Editing a Minibinder Against UPF0178 Protein Mlg_1612

The target is the bacterial UPF0178 protein Mlg_1612.

Target sequence: MSIWVDADACPGVIKELLFRAAERTRTPLILVANQPVRVPRSRYVRRVQVAPGFDVADNEIVRCVEPGDLVITADIPLAAEVIAKGAHALNPRGERYTTSNIKARLNMRDFMDTLRASGVDTGGAPAMSQRDRQAFANELDRFLTANR

Starting binder sequence: GPSKPEKLEIVAEQTVKFLARAEQQHRDSKASARRRYEERLAAGGASGLTPEQSKAKFERELAEADAILAERIEELREVAIKAQRKYG

A model of the two together, with the target as the first chain:
């Protein structure tokens, strides 16, 4: 079981949590990026360089992910694709995406996109709080513990 | 672009459409959970679950569907409150 993340899209504080969890649990962590990304020296943490472009990192993750792997993403379409391949998806704010909730999440995303396209200000995403970081760490630990 | 009253109308119209879709998805989820439960009972021991375990799984799936809808409704309420404050 490996952890996959688009490092260009992942908040730095979440990457730090991932580095520590991967080392602690001896779990392979693969950071896919088109920009140089600094990673710790670790037998468990590696980087995959991809070409620049919209969705290039996401497509690489979908291509490589295996059943049982964990993908860290806020991108609901990516989460849906990896779940369809038998992988798991965890949002940087600590929400698990599942077969039971993914359609509802897509529906809410479409609703918000429709409002924005119509000129309605829906507000930006809230800044990532300490509560969000703790929720992510807790859910990550729960996943890694259950997957021993 | 649209006026403030027009933005409120857009939010109201899209809210009705979203809620209808969310409620249909909720019904579909419960129907699917019931179908899987009935299939497990029909499979008997081959399902790998006792009748009690199978019922508990079904009940958890129903509760999850309810929680998902409730969360969507709460998010929708927040959008409506913000729109009313900004454009009302």
């Amino acid at each position: 079981m490996s952890i996959w993340v688009d490092a260009d899209a992942c908040p730095g504080v979440i990457k730090e949590l991932l580095f520590r969890a991967a080392e602690r649990t001896r779990t392979p962590l693969i950071l896919v990026a088109n920009q140089p990304v600094r990673v710790p020296r670790s037998r468990y943490v590696r980087r995959v360089q991809v070409a620049p472009g919209f969705d290039v990192a996401d497509n690489e993750i979908v291509r490589c992910v295996e059943p049982g792997d964990l993908v860290i993403t806020a991108d609901i379409p990516l989460a849906a694709e990896v779940i369809a391949k038998g992988a798991h998806a965890l949002n940087p704010r600590g929400e698990r995406y599942t077969t039971s909730n993914i359609k509802a999440r897509l529906n809410m995303r479409d609703f918000m996109d429709t409002l924005r396209a119509s000129g309605v200000d829906t507000g930006g995403a809230p800044a990532m709080s300490q509560r969000d970081r703790q929720a992510f760490a807790n859910e990550l630990d729960r996943f890694l513990t259950a997957n021993r | 672009g649209p006026s403030k009253p027009e933005k409120l109308e857009i939010v109201a119209e899209q809210t009705v459409k979203f809620l209808a879709r969310a409620e249909q998805q909720h019904r579909d989820s419960k129907a699917s959970a019931r179908r899987r439960y009935e299939e497990r009972l029909a499979a008997g021991g081959a399902s790998g679950l006792t009748p009690e375990q199978s019922k508990a799984k079904f009940e958890r799936e129903l509760a999850e569907a309810d929680a998902i809808l409730a969360e969507r409704i709460e998010e929708l309420r927040e959008v409506a409150i913000k729109a009313q404050r900004k454009y009302g």

All structures and outcomes here are computed predictions of the binding interface, not measurements.

1. Problem: Determine whether predicted binding rises after editing the binder from E to V at position 71 and Y to E at position 87. Solution: No, it falls sharply, and the candidate cannot be placed reliably on the target. In the parent (the best design so far, here the starting one), E71 on helix 2 forms a salt bridge with target R105, though it also lies near the like-charged target E95. Y87 hydrogen-bonds to the backbone of target D121. Valine cannot form that bridge, and E87 may repel D121, so either edit could be responsible.

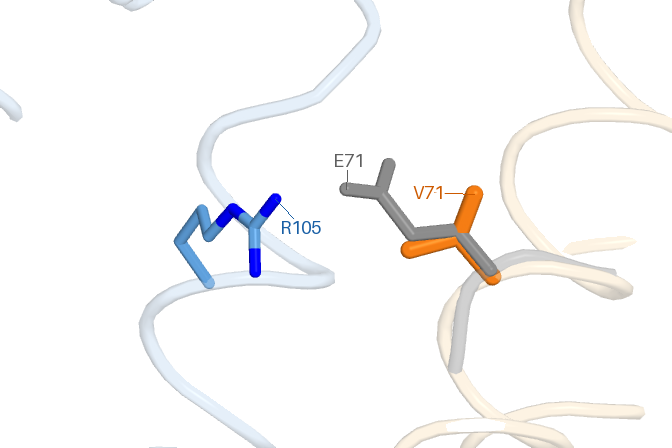
E to V at binder position 71 beside target R105, with the old side chain gray, the new one orange and target residues blue. These views use one predicted model apiece and draw its polar contacts as dashes; only those that persist from model to model count as bonds in the text.

2. Problem: Should I expect T to L at position 15, F to N at position 18 and E to W at position 75 to leave predicted binding intact, or change it? Solution: Change it, much for the worse, with no dependable pose. The parent's F18, on helix 1, rests against target N107, M108 and F111, a largely hydrophobic patch that small, polar asparagine probably covers poorly. But W75 also gives up a salt bridge to target R105, and L15 adds bulk where threonine only grazes target F111.

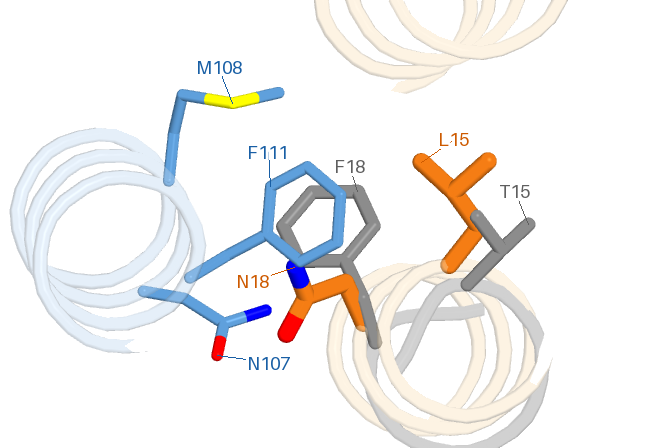
F to N at position 18 and T to L at position 15, overlaid on the parent's pose near target N107, M108 and F111.

3. Problem: Is the binder predicted to bind better with P to A at position 2 and K to L at position 86? Solution: No, about the same. Binder position 2, in a loop, brushes target S118 either way. L86 still lies against target D121 but lacks lysine's salt bridge, which suggests that this charge pair is dispensable. The parent stays.

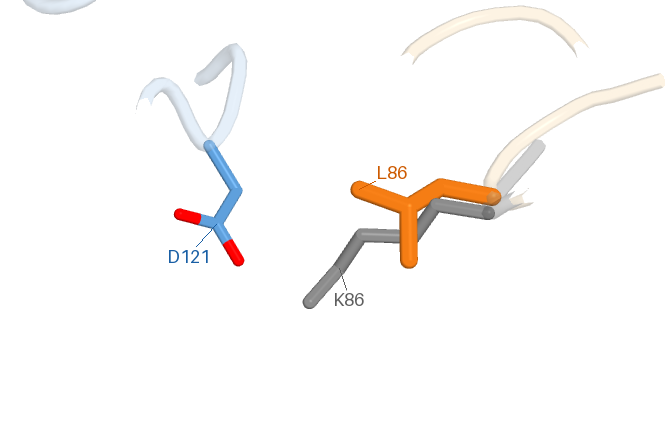
K to L at position 86 beside target D121.

4. Problem: Does the candidate with F to L at position 58 and E to Q at position 78 outperform the parent in predicted binding? Solution: No, they perform alike. Both positions lie on the binder's helix 2, and neither makes lasting contact with the target before or after, which probably explains the indifference. Neither edit is kept.

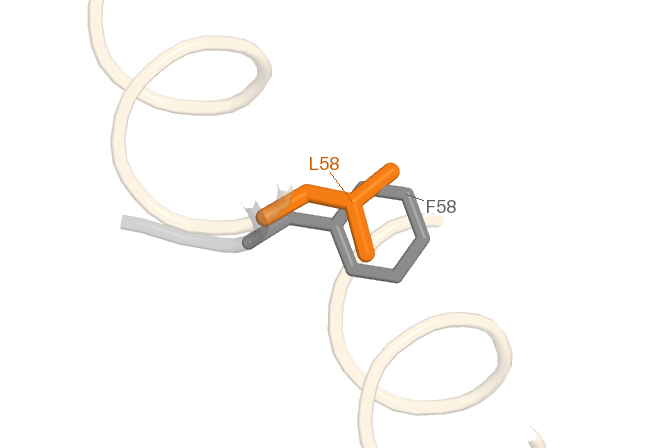
F to L at position 58, with no target residue near enough to draw.

5. Problem: Determine whether predicted binding rises after E to S at position 75, K to M at position 86 and Y to L at position 87. Solution: No, it falls steeply. S75 loses the salt bridge to target R105 and only skims target M108. M86 lies against target D121 and T122 without a charge pair, while L87 loses the hydrogen bond to the D121 backbone and leaves the interface. Elsewhere, binder R72 gains a hydrogen bond to target N107, and binder I68 slips off target N101. Since an uncharged residue at 86 was tolerated in candidate 3, suspicion falls on 75 or 87.

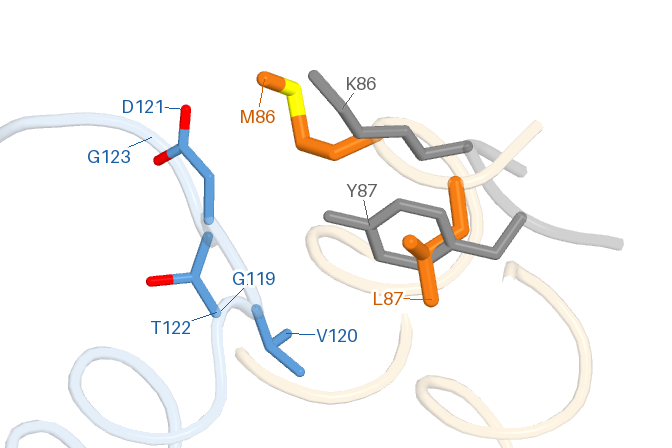
K to M at position 86 and Y to L at position 87 near target G119 through G123.

6. Problem: Should I expect F to Y at position 18 and E to K at position 64 to preserve predicted binding, or change it? Solution: Change it, greatly for the worse, leaving the binder's placement uncertain. Tyrosine adds a hydroxyl to the ring that sits against target N107, M108 and F111, and burying such a group without a partner is costly. The charge reversal at binder position 64, which only grazes target S100, may also contribute.

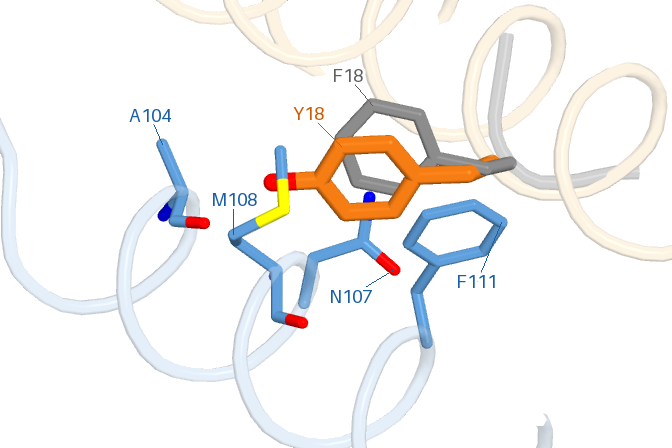
F to Y at position 18, overlaid on the parent's pose near target A104, N107, M108 and F111.

7. Problem: Does the binder bind better, by prediction, with V to L at position 11 and F to Y at position 18? Solution: No, far worse, and no trustworthy pose emerges. The parent's V11 nestles against target V120, where a longer leucine may crowd the fit. Y18 is shared with candidate 6, making it the simpler explanation, although it is not tested alone.

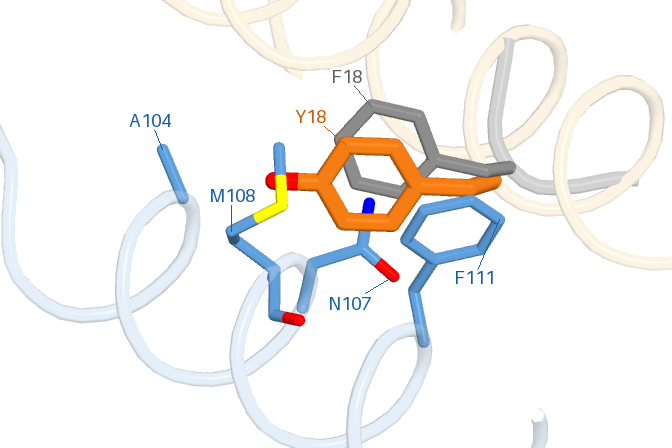
F to Y at position 18 among target A104, N107, M108 and F111, superposed on the parent's pose.

8. Problem: Is the candidate with Q to W at position 25, K to R at position 86 and Y to E at position 87 predicted to outperform the parent? Solution: No, it underperforms badly and has no reliable pose. The parent's Q25 leans on target K103, where tryptophan may be too bulky. Arginine keeps the positive charge facing target D121, but E87 again replaces a hydrogen-bonding tyrosine with an acid beside that aspartate. Every candidate so far that drops Y87 fares poorly.

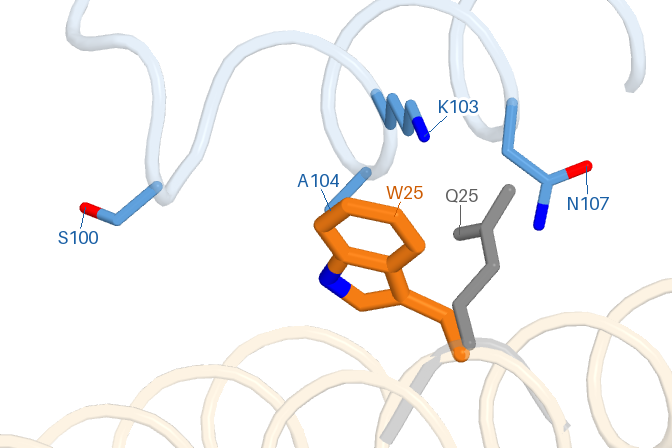
Q to W at position 25, overlaid on the parent's pose near target S100, K103, A104 and N107.

9. Problem: Determine whether modelled binding rises after F to I at position 18 and Y to F at position 87. Solution: No, it drops a long way, and the pose is in doubt. Isoleucine stays hydrophobic but offers target M108 and F111 no flat ring. Phenylalanine keeps the ring at 87 but lacks the hydroxyl that presumably bonds to the target's D121 backbone. At least one of these conservative-looking edits seems to remove something important.

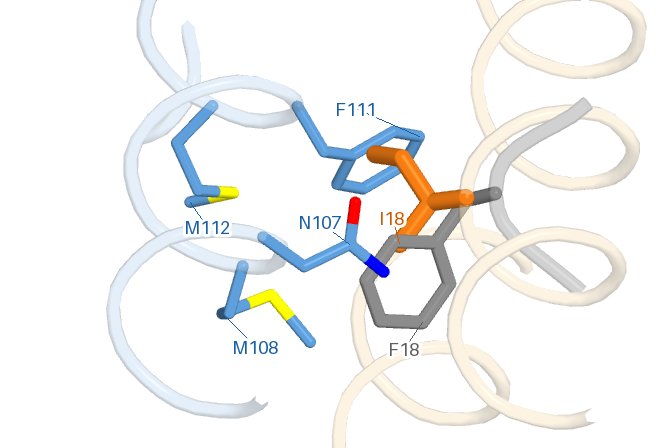
F to I at position 18, overlaid on the parent's pose near target N107, M108, F111 and M112.

10. Problem: Should I expect F to Y at position 18 and V to L at position 79 to leave computed binding intact, or change it? Solution: Change it, very much for the worse, without a credible pose. The parent's V79 fits against target F111 and M112, so both edits enlarge side chains around F111. Y18 has now accompanied a large loss with different partners, which strengthens the inference that this patch has no room for its hydroxyl.

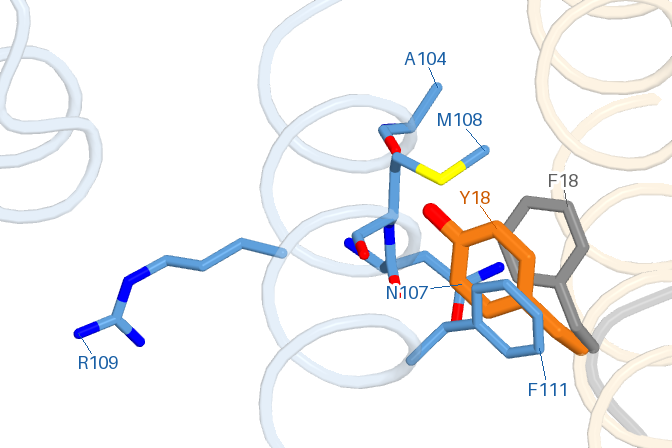
F to Y at position 18, set on the parent's pose beside target A104, N107, M108, R109 and F111.

11. Problem: Is binding predicted to be better with K to Q at position 7 and E to Q at position 75? Solution: No, much worse, and the complex cannot be modelled with confidence. The parent's K7, on helix 1, hydrogen-bonds to the backbone of target G119 and lies along target V120. Shorter, neutral glutamine may not reproduce that fit. Q75 also forfeits the salt bridge to target R105, so the cause is unresolved.

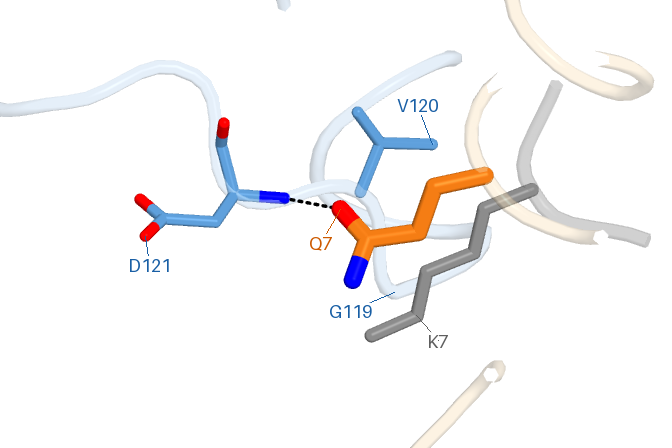
K to Q at position 7 near target G119, V120 and D121.

12. Problem: Does the candidate with P to L at position 2 and K to L at position 7 beat the parent in modelled binding? Solution: No, it falls far short, with no settled placement. Leucine at 7 could offer target V120 a hydrophobic surface, but its side chain cannot hydrogen-bond to target G119. Binder position 2 only brushes target S118 and accepted alanine earlier, so losing K7 is the likelier cause.

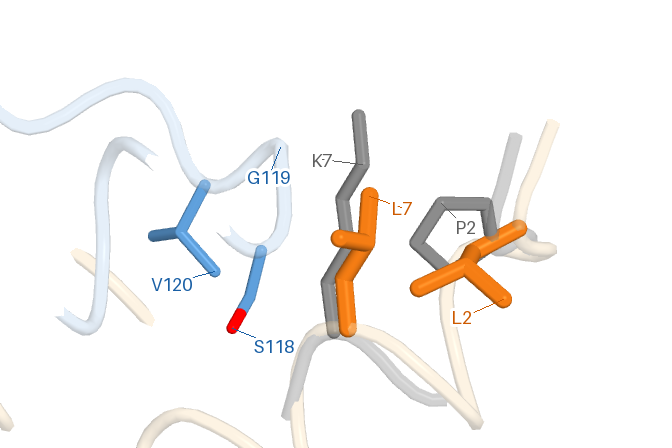
K to L at position 7 and P to L at position 2, overlaid on the parent's pose near target S118, G119 and V120.

13. Problem: Determine whether predicted binding rises after Q to A at position 14 and E to Q at position 71. Solution: No, it stays flat, so the parent remains. A14 keeps contact with target F111 but no longer reaches T114 or L115. Q71 gives up the salt bridge to target R105 and also the repulsion from target E95. Binder F18 loses target M108 but gains D110 and a backbone hydrogen bond with N107. Binder K7 loses its bond to target G119, while binder R72 gains one to the backbone of target A104. These changes may offset one another, and the K7 bond is apparently not essential in every setting.

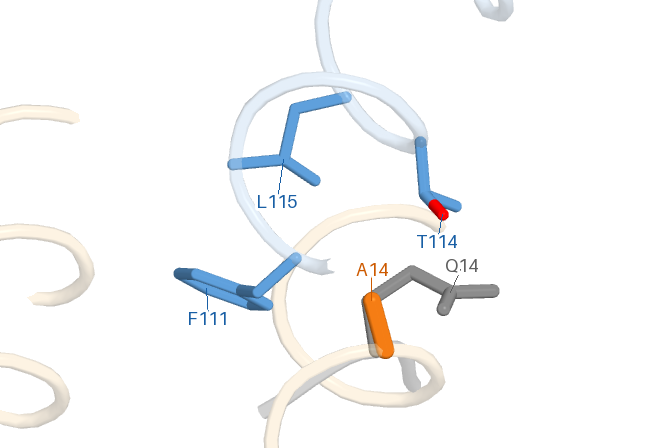
Q to A at position 14 near target F111, T114 and L115.

14. Problem: Should I expect A to S at position 22 and R to T at position 72 to leave predicted binding intact, or change it? Solution: Change it, for the better, and this candidate becomes the parent. R72 had lain against target A104, R105 and M108, putting positive charges side by side. Small, neutral T72 only skims M108, which binder L76 now contacts. Relief of the repulsion from R105 is a plausible reason. S22 makes no persistent contact in this model, but its share cannot be separated.

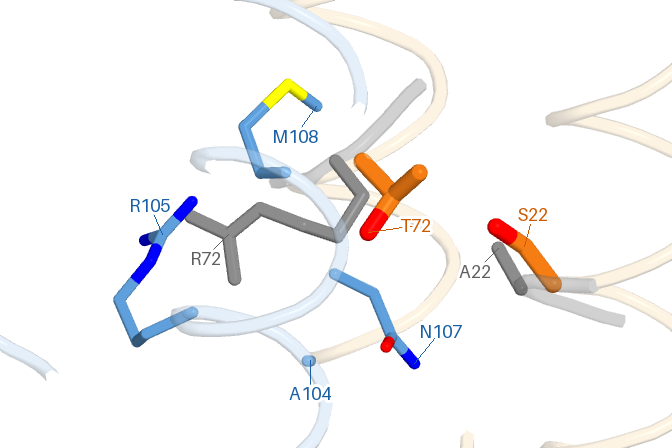
R to T at position 72 and A to S at position 22 near target A104, R105, N107 and M108.

15. Problem: Is the binder predicted to bind better with T to S at position 15 and I to V at position 68? Solution: Yes, better, and both edits carry forward. S15 grazes target F111 just as threonine did. V68 keeps contact with target N101 but gives up S100, and binder L76 loses its contact with target M108. Smaller side chains might let the helices settle more comfortably, but the contacts do not explain the gain.

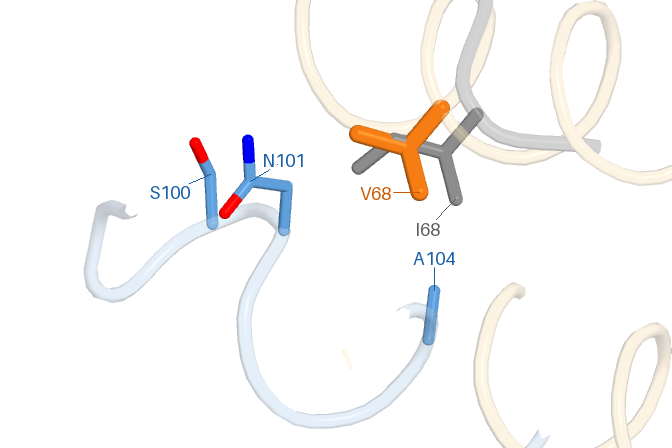
I to V at position 68 near target S100, N101 and A104.

16. Problem: Does the candidate with Q to E at position 14, E to K at position 23 and Q to N at position 25 outperform the parent in computed binding? Solution: No, they perform alike, and the edits are dropped. E14 lies against target F111, T114 and L115 as glutamine did, probably because their shapes are so similar. Binder position 23 stays out of the interface. The shorter N25 retains target K103 but loses target N107, as does binder R21, with no evident net cost.

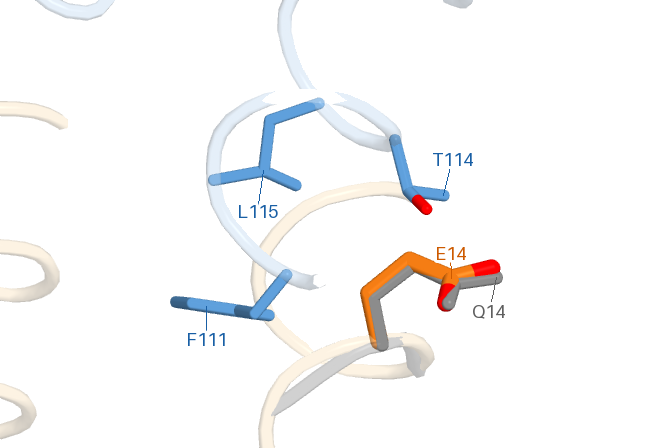
Q to E at position 14 near target F111, T114 and L115.

17. Problem: Determine whether predicted binding rises after Q to I at position 25, S to Y at position 29 and E to S at position 75. Solution: Yes, it rises, giving a new parent. I25 keeps the contacts with target K103 and N107, and may suit the hydrocarbon stem of that lysine. Y29 reaches target S100, which serine did not, extending the interface along helix 1. S75 loses the salt bridge to target R105 and most of its contact with M108, but binder E71, whose own bridge had lapsed, pairs with R105 again. No single edit can take the credit. S75 also appeared in candidate 5, so that loss now points more toward L87, though the parents differ.

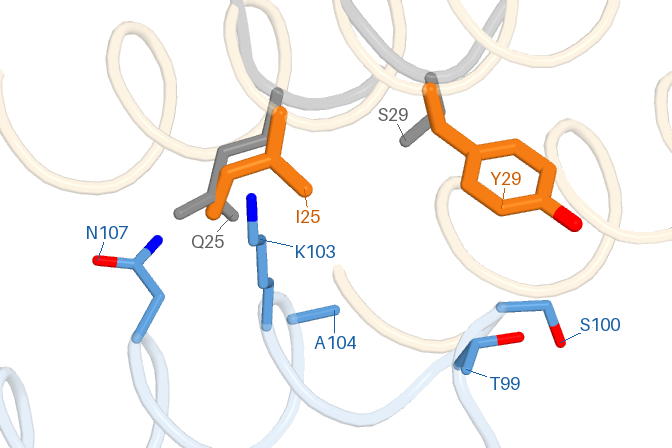
Q to I at position 25 and S to Y at position 29 near target T99, S100, K103, A104 and N107.

18. Problem: Should I expect Y to F at position 29 and K to R at position 86 to leave modelled binding intact, or change it? Solution: Leave it intact, so the parent stays. F29 still rests on target S100, suggesting that the hydroxyl is unnecessary here. R86 keeps the salt bridge to target D121 and adds a hydrogen bond to its backbone, and binder E64 gains one to target S100. The extra bonds bring no clear predicted benefit.

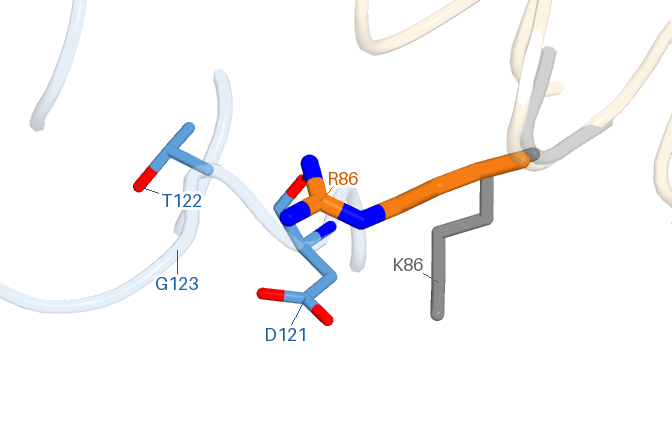
K to R at position 86 near target D121, T122 and G123.

The best design overall is candidate 17, predicted to bind far better than the start and with a confidently modelled interface. It carries S15, S22, I25, Y29, V68, T72 and S75. In its model, binder S22 also hydrogen-bonds to target N107.

Final binder sequence: GPSKPEKLEIVAEQSVKFLARSEQIHRDYKASARRRYEERLAAGGASGLTPEQSKAKFERELAEADAVLAETIESLREVAIKAQRKYG

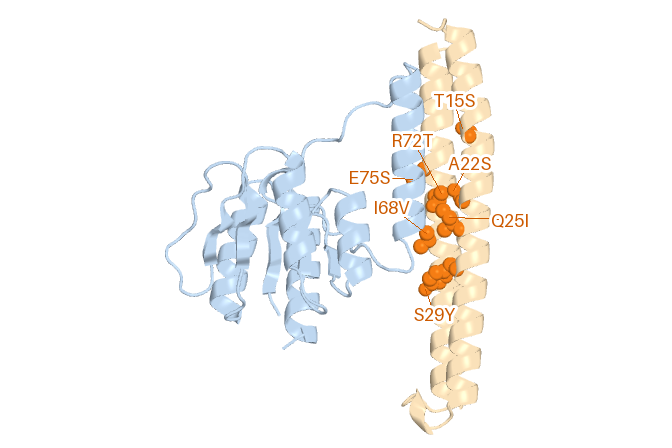
The final complex, with the target pale blue, the binder pale orange and side chains that differ from the start as orange spheres.

What does this target want from a binder? The predictions favor hydrophobic cover for the helix face around target M108, F111 and M112, supplied by binder F18, L76 and V79. At the target's loop from G119 to D121, they favor binder K7 and Y87 as hydrogen-bonding partners for the backbone, with V11 against target V120. Every candidate replacing F18, K7 or Y87 is predicted to bind far worse, though always alongside other edits. Even the near matches, tyrosine at 18 and phenylalanine at 87, are best avoided, as is an acid at 87.

Near target R105, the predictions favor a small, neutral residue over arginine at binder position 72, and the best design pairs R105 with E71 while leaving 75 small. Toward target S100 through N107, they favor the combination of serine at 22, isoleucine at 25, an aromatic ring at 29 and valine at 68. Binder positions 14 and 86 touch the target but accept varied side chains, so extra polar contacts there should not be assumed to improve predicted binding.